Scientist: A tyrosine stands out on one helix of our target, a bacterial four helix bundle protein, where two helices of a 94-residue minibinder meet it.

The target sequence is: MKENVIKGKSFEFAVRIINLYKYLNTNKKELILSKQILRSGTSIGANVEEAIAGQSKKDFVAKLSISLKEAKETHYWLRLLSRCEYIDEQMFNSIINDCDEIIVILTRILQTSRKNGN

The starting binder is: SSITLKNLGKAVKKYIKLTGRKDLKKPLTSMVKTLKKDKKKELGEEEDDDEDDEEDLKREVSLDNVQMSAGIYISAKDAAKFMKFVKKFAAKNN

Here is the predicted structure of the unmutated complex.
């Protein structure tokens, strides 16, 4: 099921975001944007878990929509960190590719859920 | 615990040879370069664009720092396997 795939991928993405947070704090002394991306990047999976635990299709769609918004915010923070040279091109490409995949999956699940839940 | 930047570079090369994971060579090599630049900045030294001088290679980075950096350059699962190897390599070669 796509729900099991997004659950796993968003959890592993959160682990990578925590590593990025620690790197920014320790190696770049960047303490402000790192907190923003930590919150948004880990919230993706948290809202996926809430969506799956929900009892209604309406609740599922609402929580997954929040997850998608958090993934798009995380995408913005990654682009900022790269543009301001806090992370190099290899770091950026590796993480942003995971973020893009999550956005695609969430978008497709929501499209299917909205069509079927008319 | 810690590892010299020289031994970290050797550990990366040996890991790729032993596992056949050629796909990890570029991101892990970039990680080592970034750790060098970060260490120079931490020590207040001017950044050079061009060289792995002998003093740079003797400098140490914590294994925690290697772990967090690796987890950014490669997947968390791949980073965990790599770090298992690096810890063994550091124990034998530090």
């Amino acid at each position: 099921m796509k729900e099991n795939v997004i659950k796993g991928k968003s959890f592993e993405f959160a682990v990578r975001i925590i590593n990025l947070y620690k790197y920014l704090n320790t190696n770049k002394k960047e303490l402000i944007l790192s907190k923003q991306i930590l919150r948004s990047g880990t919230s993706i999976g948290a809202n996926v878990e809430e969506a799956i635990a929900g009892q209604s299709k309406k609740d599922f769609v609402a929580k997954l929509s929040i997850s998608l918004k958090e993934a798009k915010e995380t995408h913005y923070w990654l682009r900022l960190l790269s543009r301001c040279e806090y992370i190099d091109e290899q770091m950026f490409n590796s993480i942003i590719n995971d973020c893009d995949e999550i956005i695609v999956i969430l978008t497709r699940i929501l499209q299917t859920s909205r069509k079927n839940g008319n | 615990s810690s590892i010299t930047l020289k031994n970290l570079g050797k550990a990366v090369k040996k890991y790729i040879k032993l596992t056949g994971r050629k796909d990890l060579k570029k991101p892990l090599t970039s990680m080592v370069k970034t750790l060098k630049k970060d260490k120079k900045k931490e020590l207040g030294e001017e950044e050079d664009d061009d060289e792995d001088d002998e003093e740079d290679l003797k400098r140490e980075v914590s294994l925690d720092n290697v772990q967090m950096s690796a987890g950014i350059y490669i997947s968390a699962k791949d980073a965990a396997k790599f770090m298992k190897f690096v810890k063994k390599f550091a124990a034998k070669n530090n």

How do they fit together?

Colleague: Both the structures and the outcomes here are computed predictions, with no binding measurements behind them. That tyrosine is target Tyr23. From binder helix 2, Thr34 rests against it and hydrogen bonds to target Asp88. Binder Asp38 hydrogen bonds to target Tyr23 and Asn27 and forms a salt bridge with Lys28.

On binder helix 4, Asn65 hydrogen bonds to target Asn27, Met68 lies across Lys22, Tyr23 and Thr26, and Ile72 nestles among Asn19, Leu20, Tyr23, Met91 and Ile95. Binder Tyr73 covers target Asp88, Gln90 and Met91, while the neighbouring binder backbone hydrogen bonds to target Arg16. This design is our baseline until a mutant improves on it.

Scientist: What does D38Y/Y73L do to the binder?

Colleague: It is predicted to be severely damaging, and no reliable bound arrangement emerges. Tyrosine at 38 cannot form the salt bridge to target Lys28, and leucine at 73 has no hydroxyl to offer target Asp88. Either substitution could be responsible.

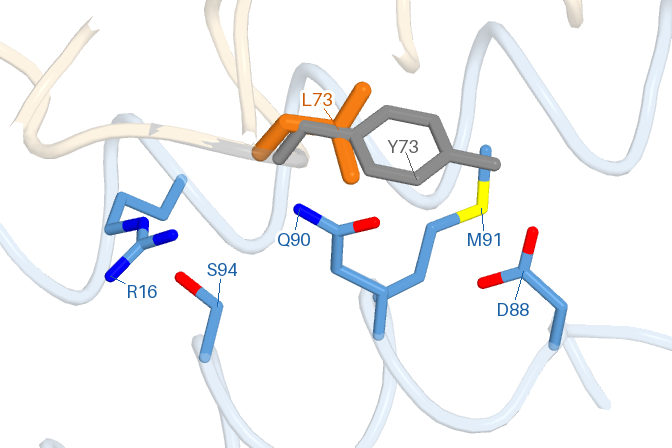
The Y73L substitution is shown with the old side chain gray, the new one orange, and target Arg16, Asp88, Gln90, Met91 and Ser94 blue. In every panel, a dashed line is a polar contact in that particular model; some don't hold up in repeat predictions, and the text doesn't count them.

Scientist: And D38F/N65S?

Colleague: Predicted affinity falls. Both original side chains hydrogen bond to target Asn27. Phenylalanine cannot do so and serine may be too short, but the binder's placement is uncertain and the two effects cannot be separated.

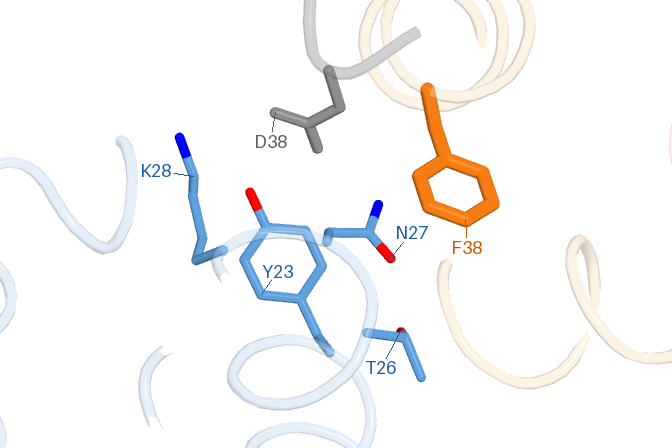
D38F is shown beside target Tyr23, Thr26, Asn27 and Lys28.

Scientist: What about E46D?

Colleague: It is predicted to be tolerated, with no real change, so the baseline stays. Neither acid makes lasting contact with the target from this binder loop, which probably explains why the length matters little.

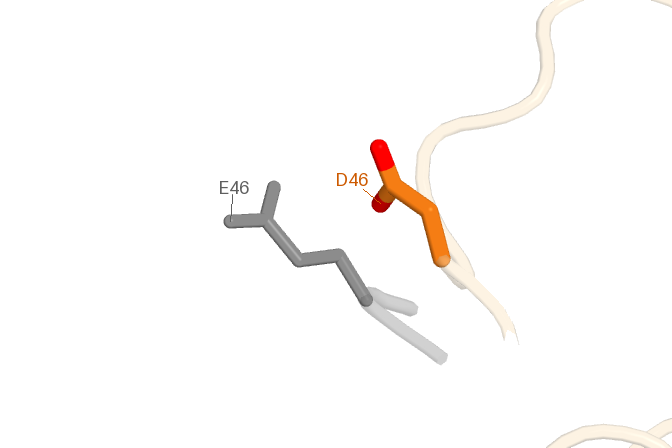
E46D is shown with no target residue near enough to draw.

Scientist: How does D38A/I74V fare?

Colleague: This mutant is predicted to bind more weakly. Ala38 only grazes target Asn27, giving up the aspartate's hydrogen bonds and salt bridge, while Val74, in a binder loop, keeps the backbone bond to target Arg16. Binder Thr34 and Asn65 also lose their hydrogen bonds, and Ala76 leaves target Val15. The losses suggest a disrupted polar network around 38, though the valine may contribute.

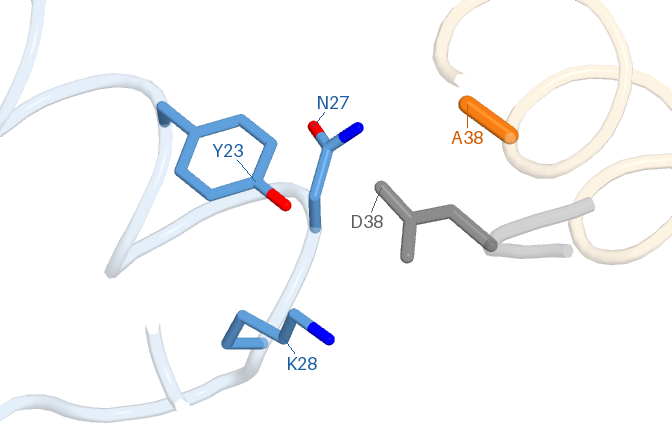
D38A appears with target Tyr23, Asn27 and Lys28.

Scientist: What happens with T34S?

Colleague: Predicted affinity is about unchanged, and threonine stays. Serine only brushes target Tyr23 and Asp88, and binder Ala76 slips off target Val15. I infer that the threonine's packing and hydrogen bond add little here.

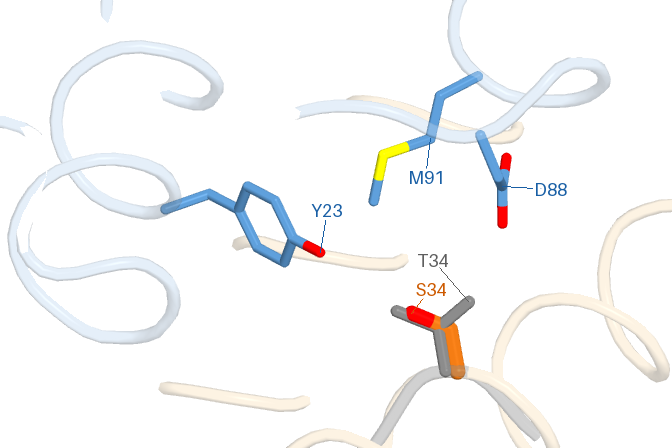
T34S is drawn near target Tyr23, Asp88 and Met91.

Scientist: And S69N, on helix 4?

Colleague: It is predicted to destabilize the complex. Binder Ser69 sits just within reach of target Tyr23 and Asn27. A larger amide might crowd that spot, but there is no dependable model of the mutant complex to show it.

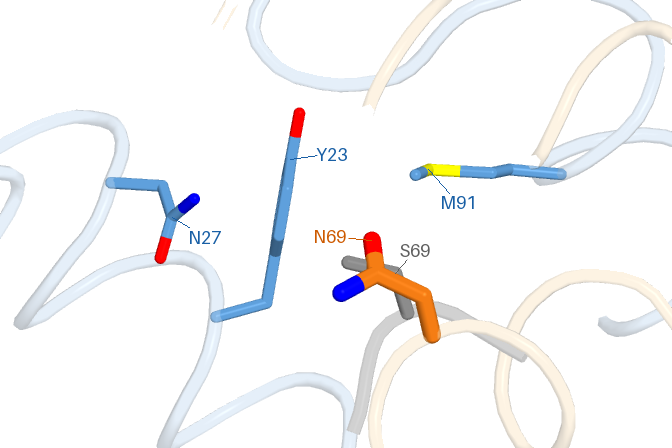
Target Tyr23, Asn27 and Met91 are shown around S69N.

Scientist: What does Y73D do?

Colleague: Predicted affinity falls sharply, and the binder has no clear placement. The tyrosine ring lies against target Asp88, Gln90 and Met91. Aspartate removes that broad surface and probably sets a negative charge beside Asp88, formerly a hydrogen bond partner.

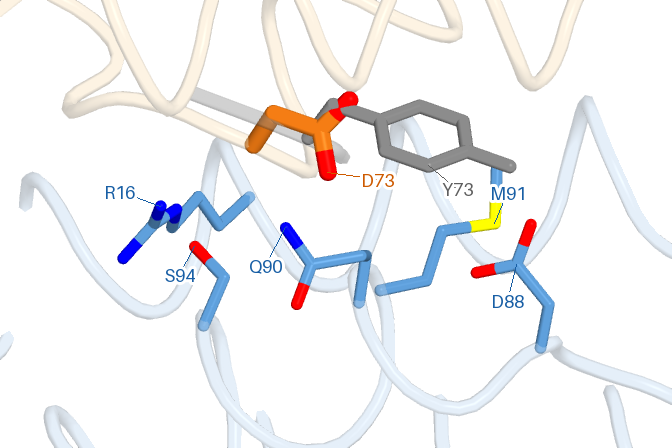
Y73D is shown with target Arg16, Asp88, Gln90, Met91 and Ser94.

Scientist: How about T34E?

Colleague: That is predicted to be damaging, leaving the bound geometry unresolved. Since serine is tolerated, losing the threonine's contacts is an unlikely cause. More plausibly, glutamate is too long for the space by target Tyr23 or is repelled by Asp88.

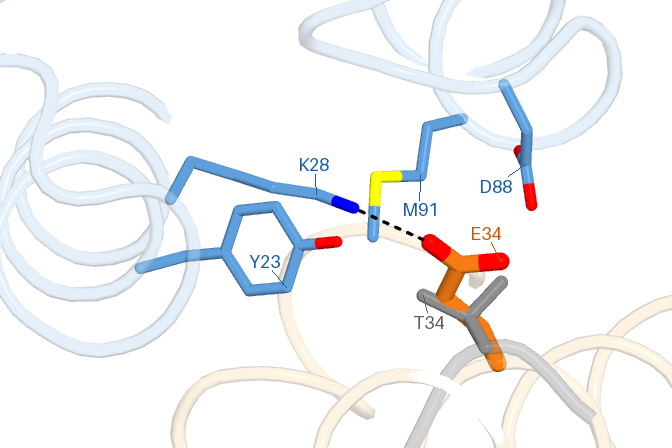
T34E appears among target Tyr23, Lys28, Asp88 and Met91.

Scientist: And M68A?

Colleague: The mutant is predicted to bind more tightly and becomes the baseline. Methionine stretches over target Lys22, Tyr23 and Thr26, whereas alanine sits against Asn19 and Tyr23. Alanine favors a helix and has no flexible chain to immobilize, which may help helix 4 settle on this surface.

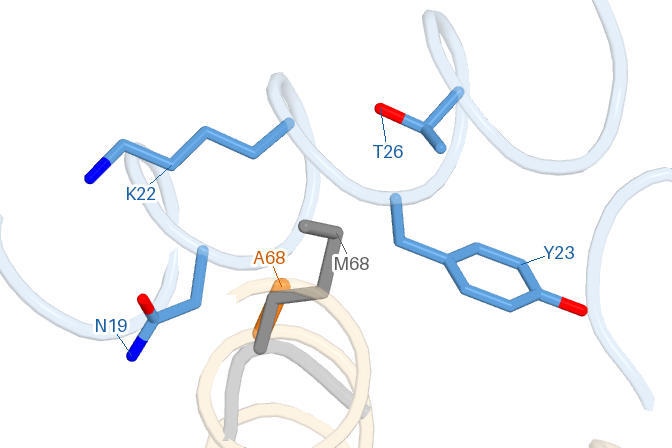
M68A is drawn with target Asn19, Lys22, Tyr23 and Thr26.

Scientist: What comes of K26Q/A68K?

Colleague: The pair is predicted to destabilize the complex greatly, and its new contacts cannot be trusted. Binder Lys26, on helix 2, only skims target Gln90 in the baseline. Lysine at 68 would bring positive charge near target Lys22, so repulsion is plausible, although this mutant does not isolate it.

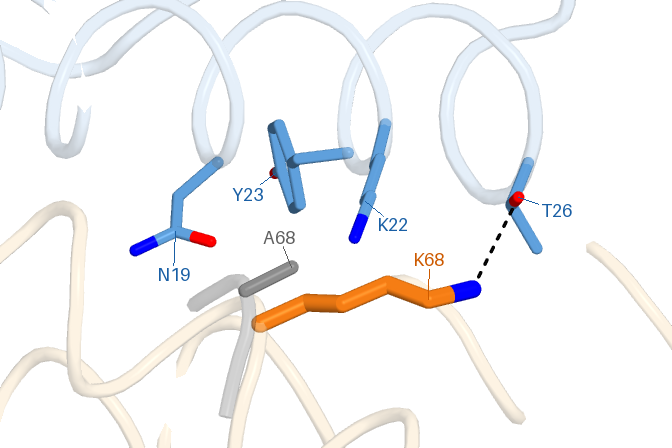
A68K is shown beside target Asn19, Lys22, Tyr23 and Thr26.

Scientist: What about S75D?

Colleague: It is predicted to be highly damaging, with no convincing bound arrangement. Binder Ser75, in the loop after helix 4, lightly touches target Arg16. One might expect an acid to suit that neighbour, so the contacts do not explain the result.

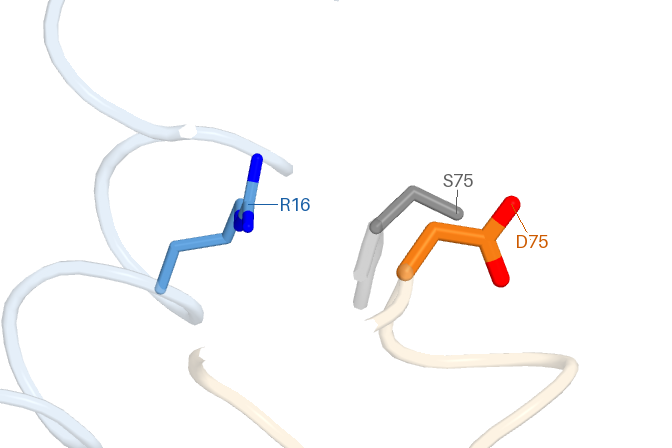
S75D appears next to target Arg16.

Scientist: And A68E?

Colleague: It is predicted to be tolerated without a gain, so alanine remains. Glutamate trades contact with target Asn19 and Tyr23 for contact with Lys22, and binder Thr34 stops leaning on Tyr23. Small size is apparently not the only option at 68; a longer side chain may be acceptable when its charge complements target Lys22.

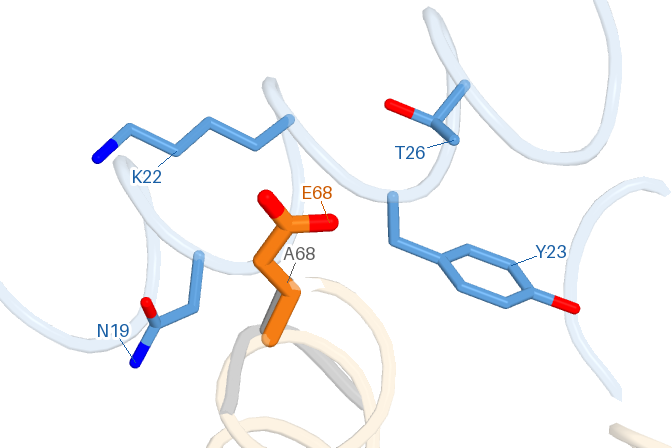
Target Asn19, Lys22, Tyr23 and Thr26 are drawn around A68E.

Scientist: How does N65E do?

Colleague: Binding is predicted to weaken. The hydrogen bond to target Asn27 gives way to simple contact with Thr26, and binder Ile72 loses touch with target Ile95. Asparagine can both donate and accept hydrogen bonds, which may suit Asn27 better than a longer acid does.

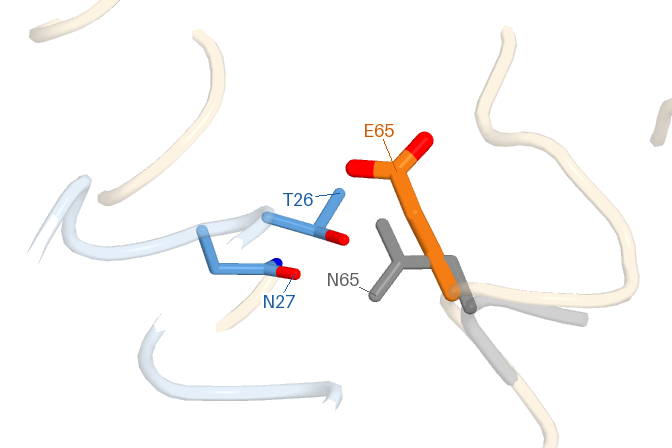
N65E is shown with target Thr26 and Asn27.

Scientist: What is the effect of I74E?

Colleague: Predicted affinity falls steeply. Yet the backbone hydrogen bond to target Arg16 survives, so the contacts offer no explanation. Perhaps isoleucine supports the binder's own loop in a way that a charged side chain cannot.

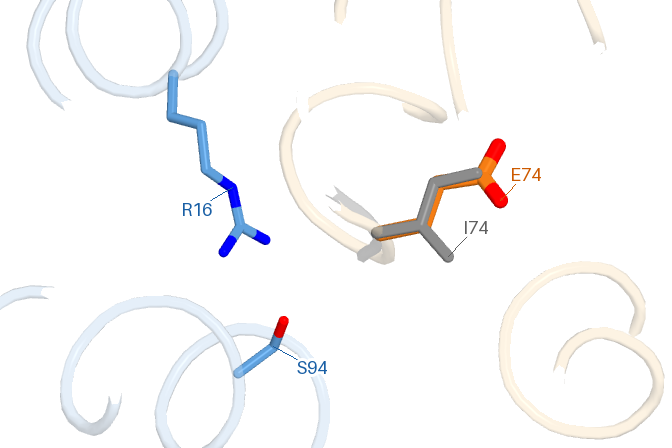
I74E is drawn near target Arg16 and Ser94.

Scientist: And Y73I?

Colleague: It is predicted to destabilize the complex severely, leaving no well-defined binding mode. Isoleucine is hydrophobic, but lacks the flat ring that covers target Gln90 and Met91 and the hydroxyl that reaches Asp88. Hydrophobicity alone seems insufficient.

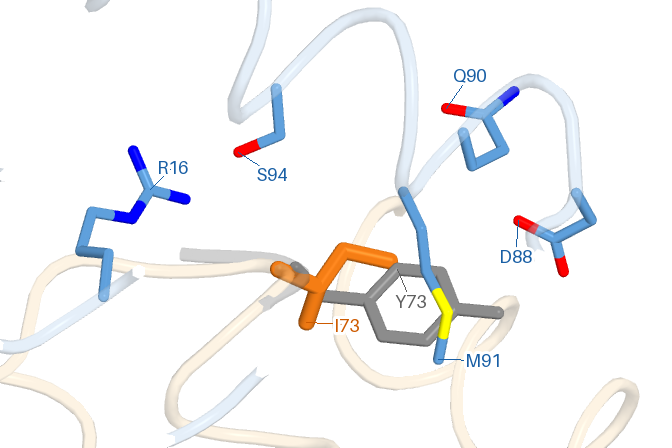
Y73I appears with target Arg16, Asp88, Gln90, Met91 and Ser94.

Scientist: What happens with L5F/K26Q?

Colleague: Together they are predicted to be advantageous, and both enter the baseline. Binder Gln26 now hydrogen bonds to target Gln90, which the lysine hardly reaches, although binder Ala68 loses contact with target Tyr23. Position 5, on helix 1, has no persistent target contact before or after. The new bond may help, but so might phenylalanine acting within the binder. K26Q also occurs in the damaging K26Q/A68K, which casts more suspicion on Lys68.

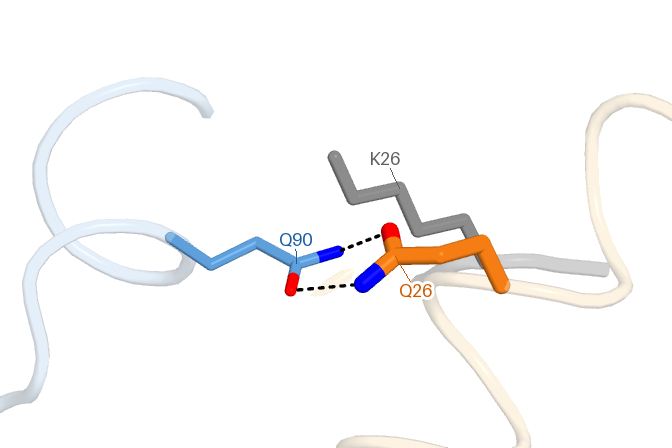
K26Q is shown beside target Gln90.

Scientist: How about D38N?

Colleague: Predicted affinity rises, making this the baseline. Asparagine keeps the hydrogen bonds to target Tyr23 and Asn27 while giving up the salt bridge to Lys28. Binder Ala68 gains contact with target Lys22 and Tyr23, and binder Ser69 also settles against Tyr23. This suggests that compact hydrogen bonding matters more than charge at 38.

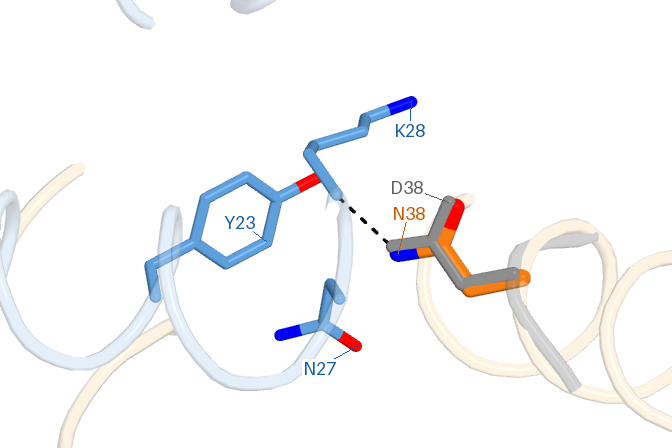
D38N is drawn with target Tyr23, Asn27 and Lys28.

Scientist: And Y73Q?

Colleague: This mutant is predicted to bind far more weakly. Glutamine hydrogen bonds to target Gln90 and keeps the backbone bond to Ser94, but loses the bond to Asp88 and all the ring's packing. Binder Lys77 also leaves target Glu12. New contacts from binder Thr34 to target Met91 and binder Ile72 to target Ile95 apparently cannot compensate.

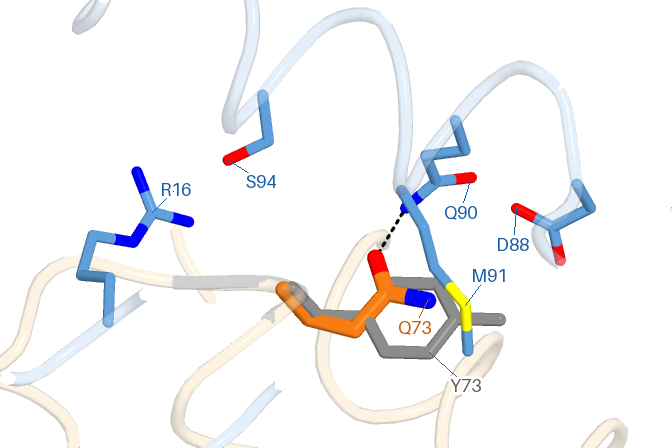
Y73Q is shown among target Arg16, Asp88, Gln90, Met91 and Ser94.

Scientist: Which design comes out best overall?

Colleague: The one carrying L5F/K26Q/D38N/M68A. It is predicted to bind far more tightly than the starting binder, and its interface is modelled with confidence.

Its sequence is: SSITFKNLGKAVKKYIKLTGRKDLKQPLTSMVKTLKKNKKKELGEEEDDDEDDEEDLKREVSLDNVQASAGIYISAKDAAKFMKFVKKFAAKNN

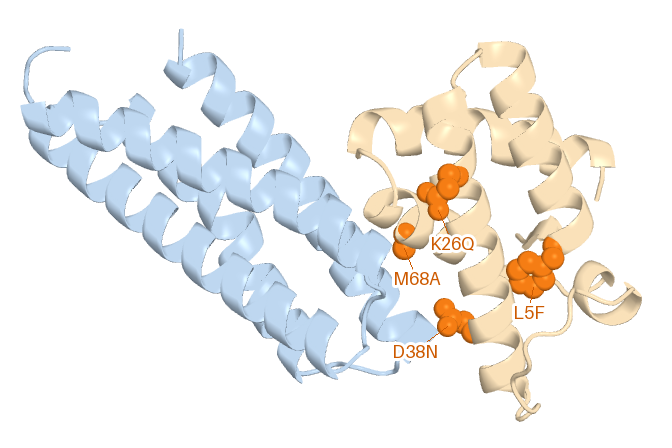
The whole final complex is shown with the target pale blue, the binder pale orange, and side chains that differ from the start as orange spheres.

Scientist: So what does this target want from a binder?

Colleague: The predictions favor a hydrophobic centre on helix 4, ringed by neutral hydrogen bonding groups. Binder Ile72, never varied here, lies against target Asn19, Leu20, Tyr23 and Met91, while the backbone of binder Gly71, Ile72 and Ile74 holds target Arg16. Tyrosine is strongly preferred at 73, probably because it supplies both a ring for target Gln90 and Met91 and a hydroxyl for Asp88.

Around that centre, the predictions favor asparagine at binder positions 38 and 65, facing target Asn27, and threonine or serine at 34. Alanine suits 68, with glutamate about equal. Glutamine at 26 joins binder Ser30 in hydrogen bonding to target Gln90, though its predicted benefit appears only alongside Phe5.

They disfavor replacing binder Tyr73, placing glutamate at 34, 65 or 74 or aspartate at 75, and enlarging Ser69 to asparagine. Lysine at 68 and aromatic residues or alanine at 38 also look unfavorable, with less certainty because each comes paired with another substitution.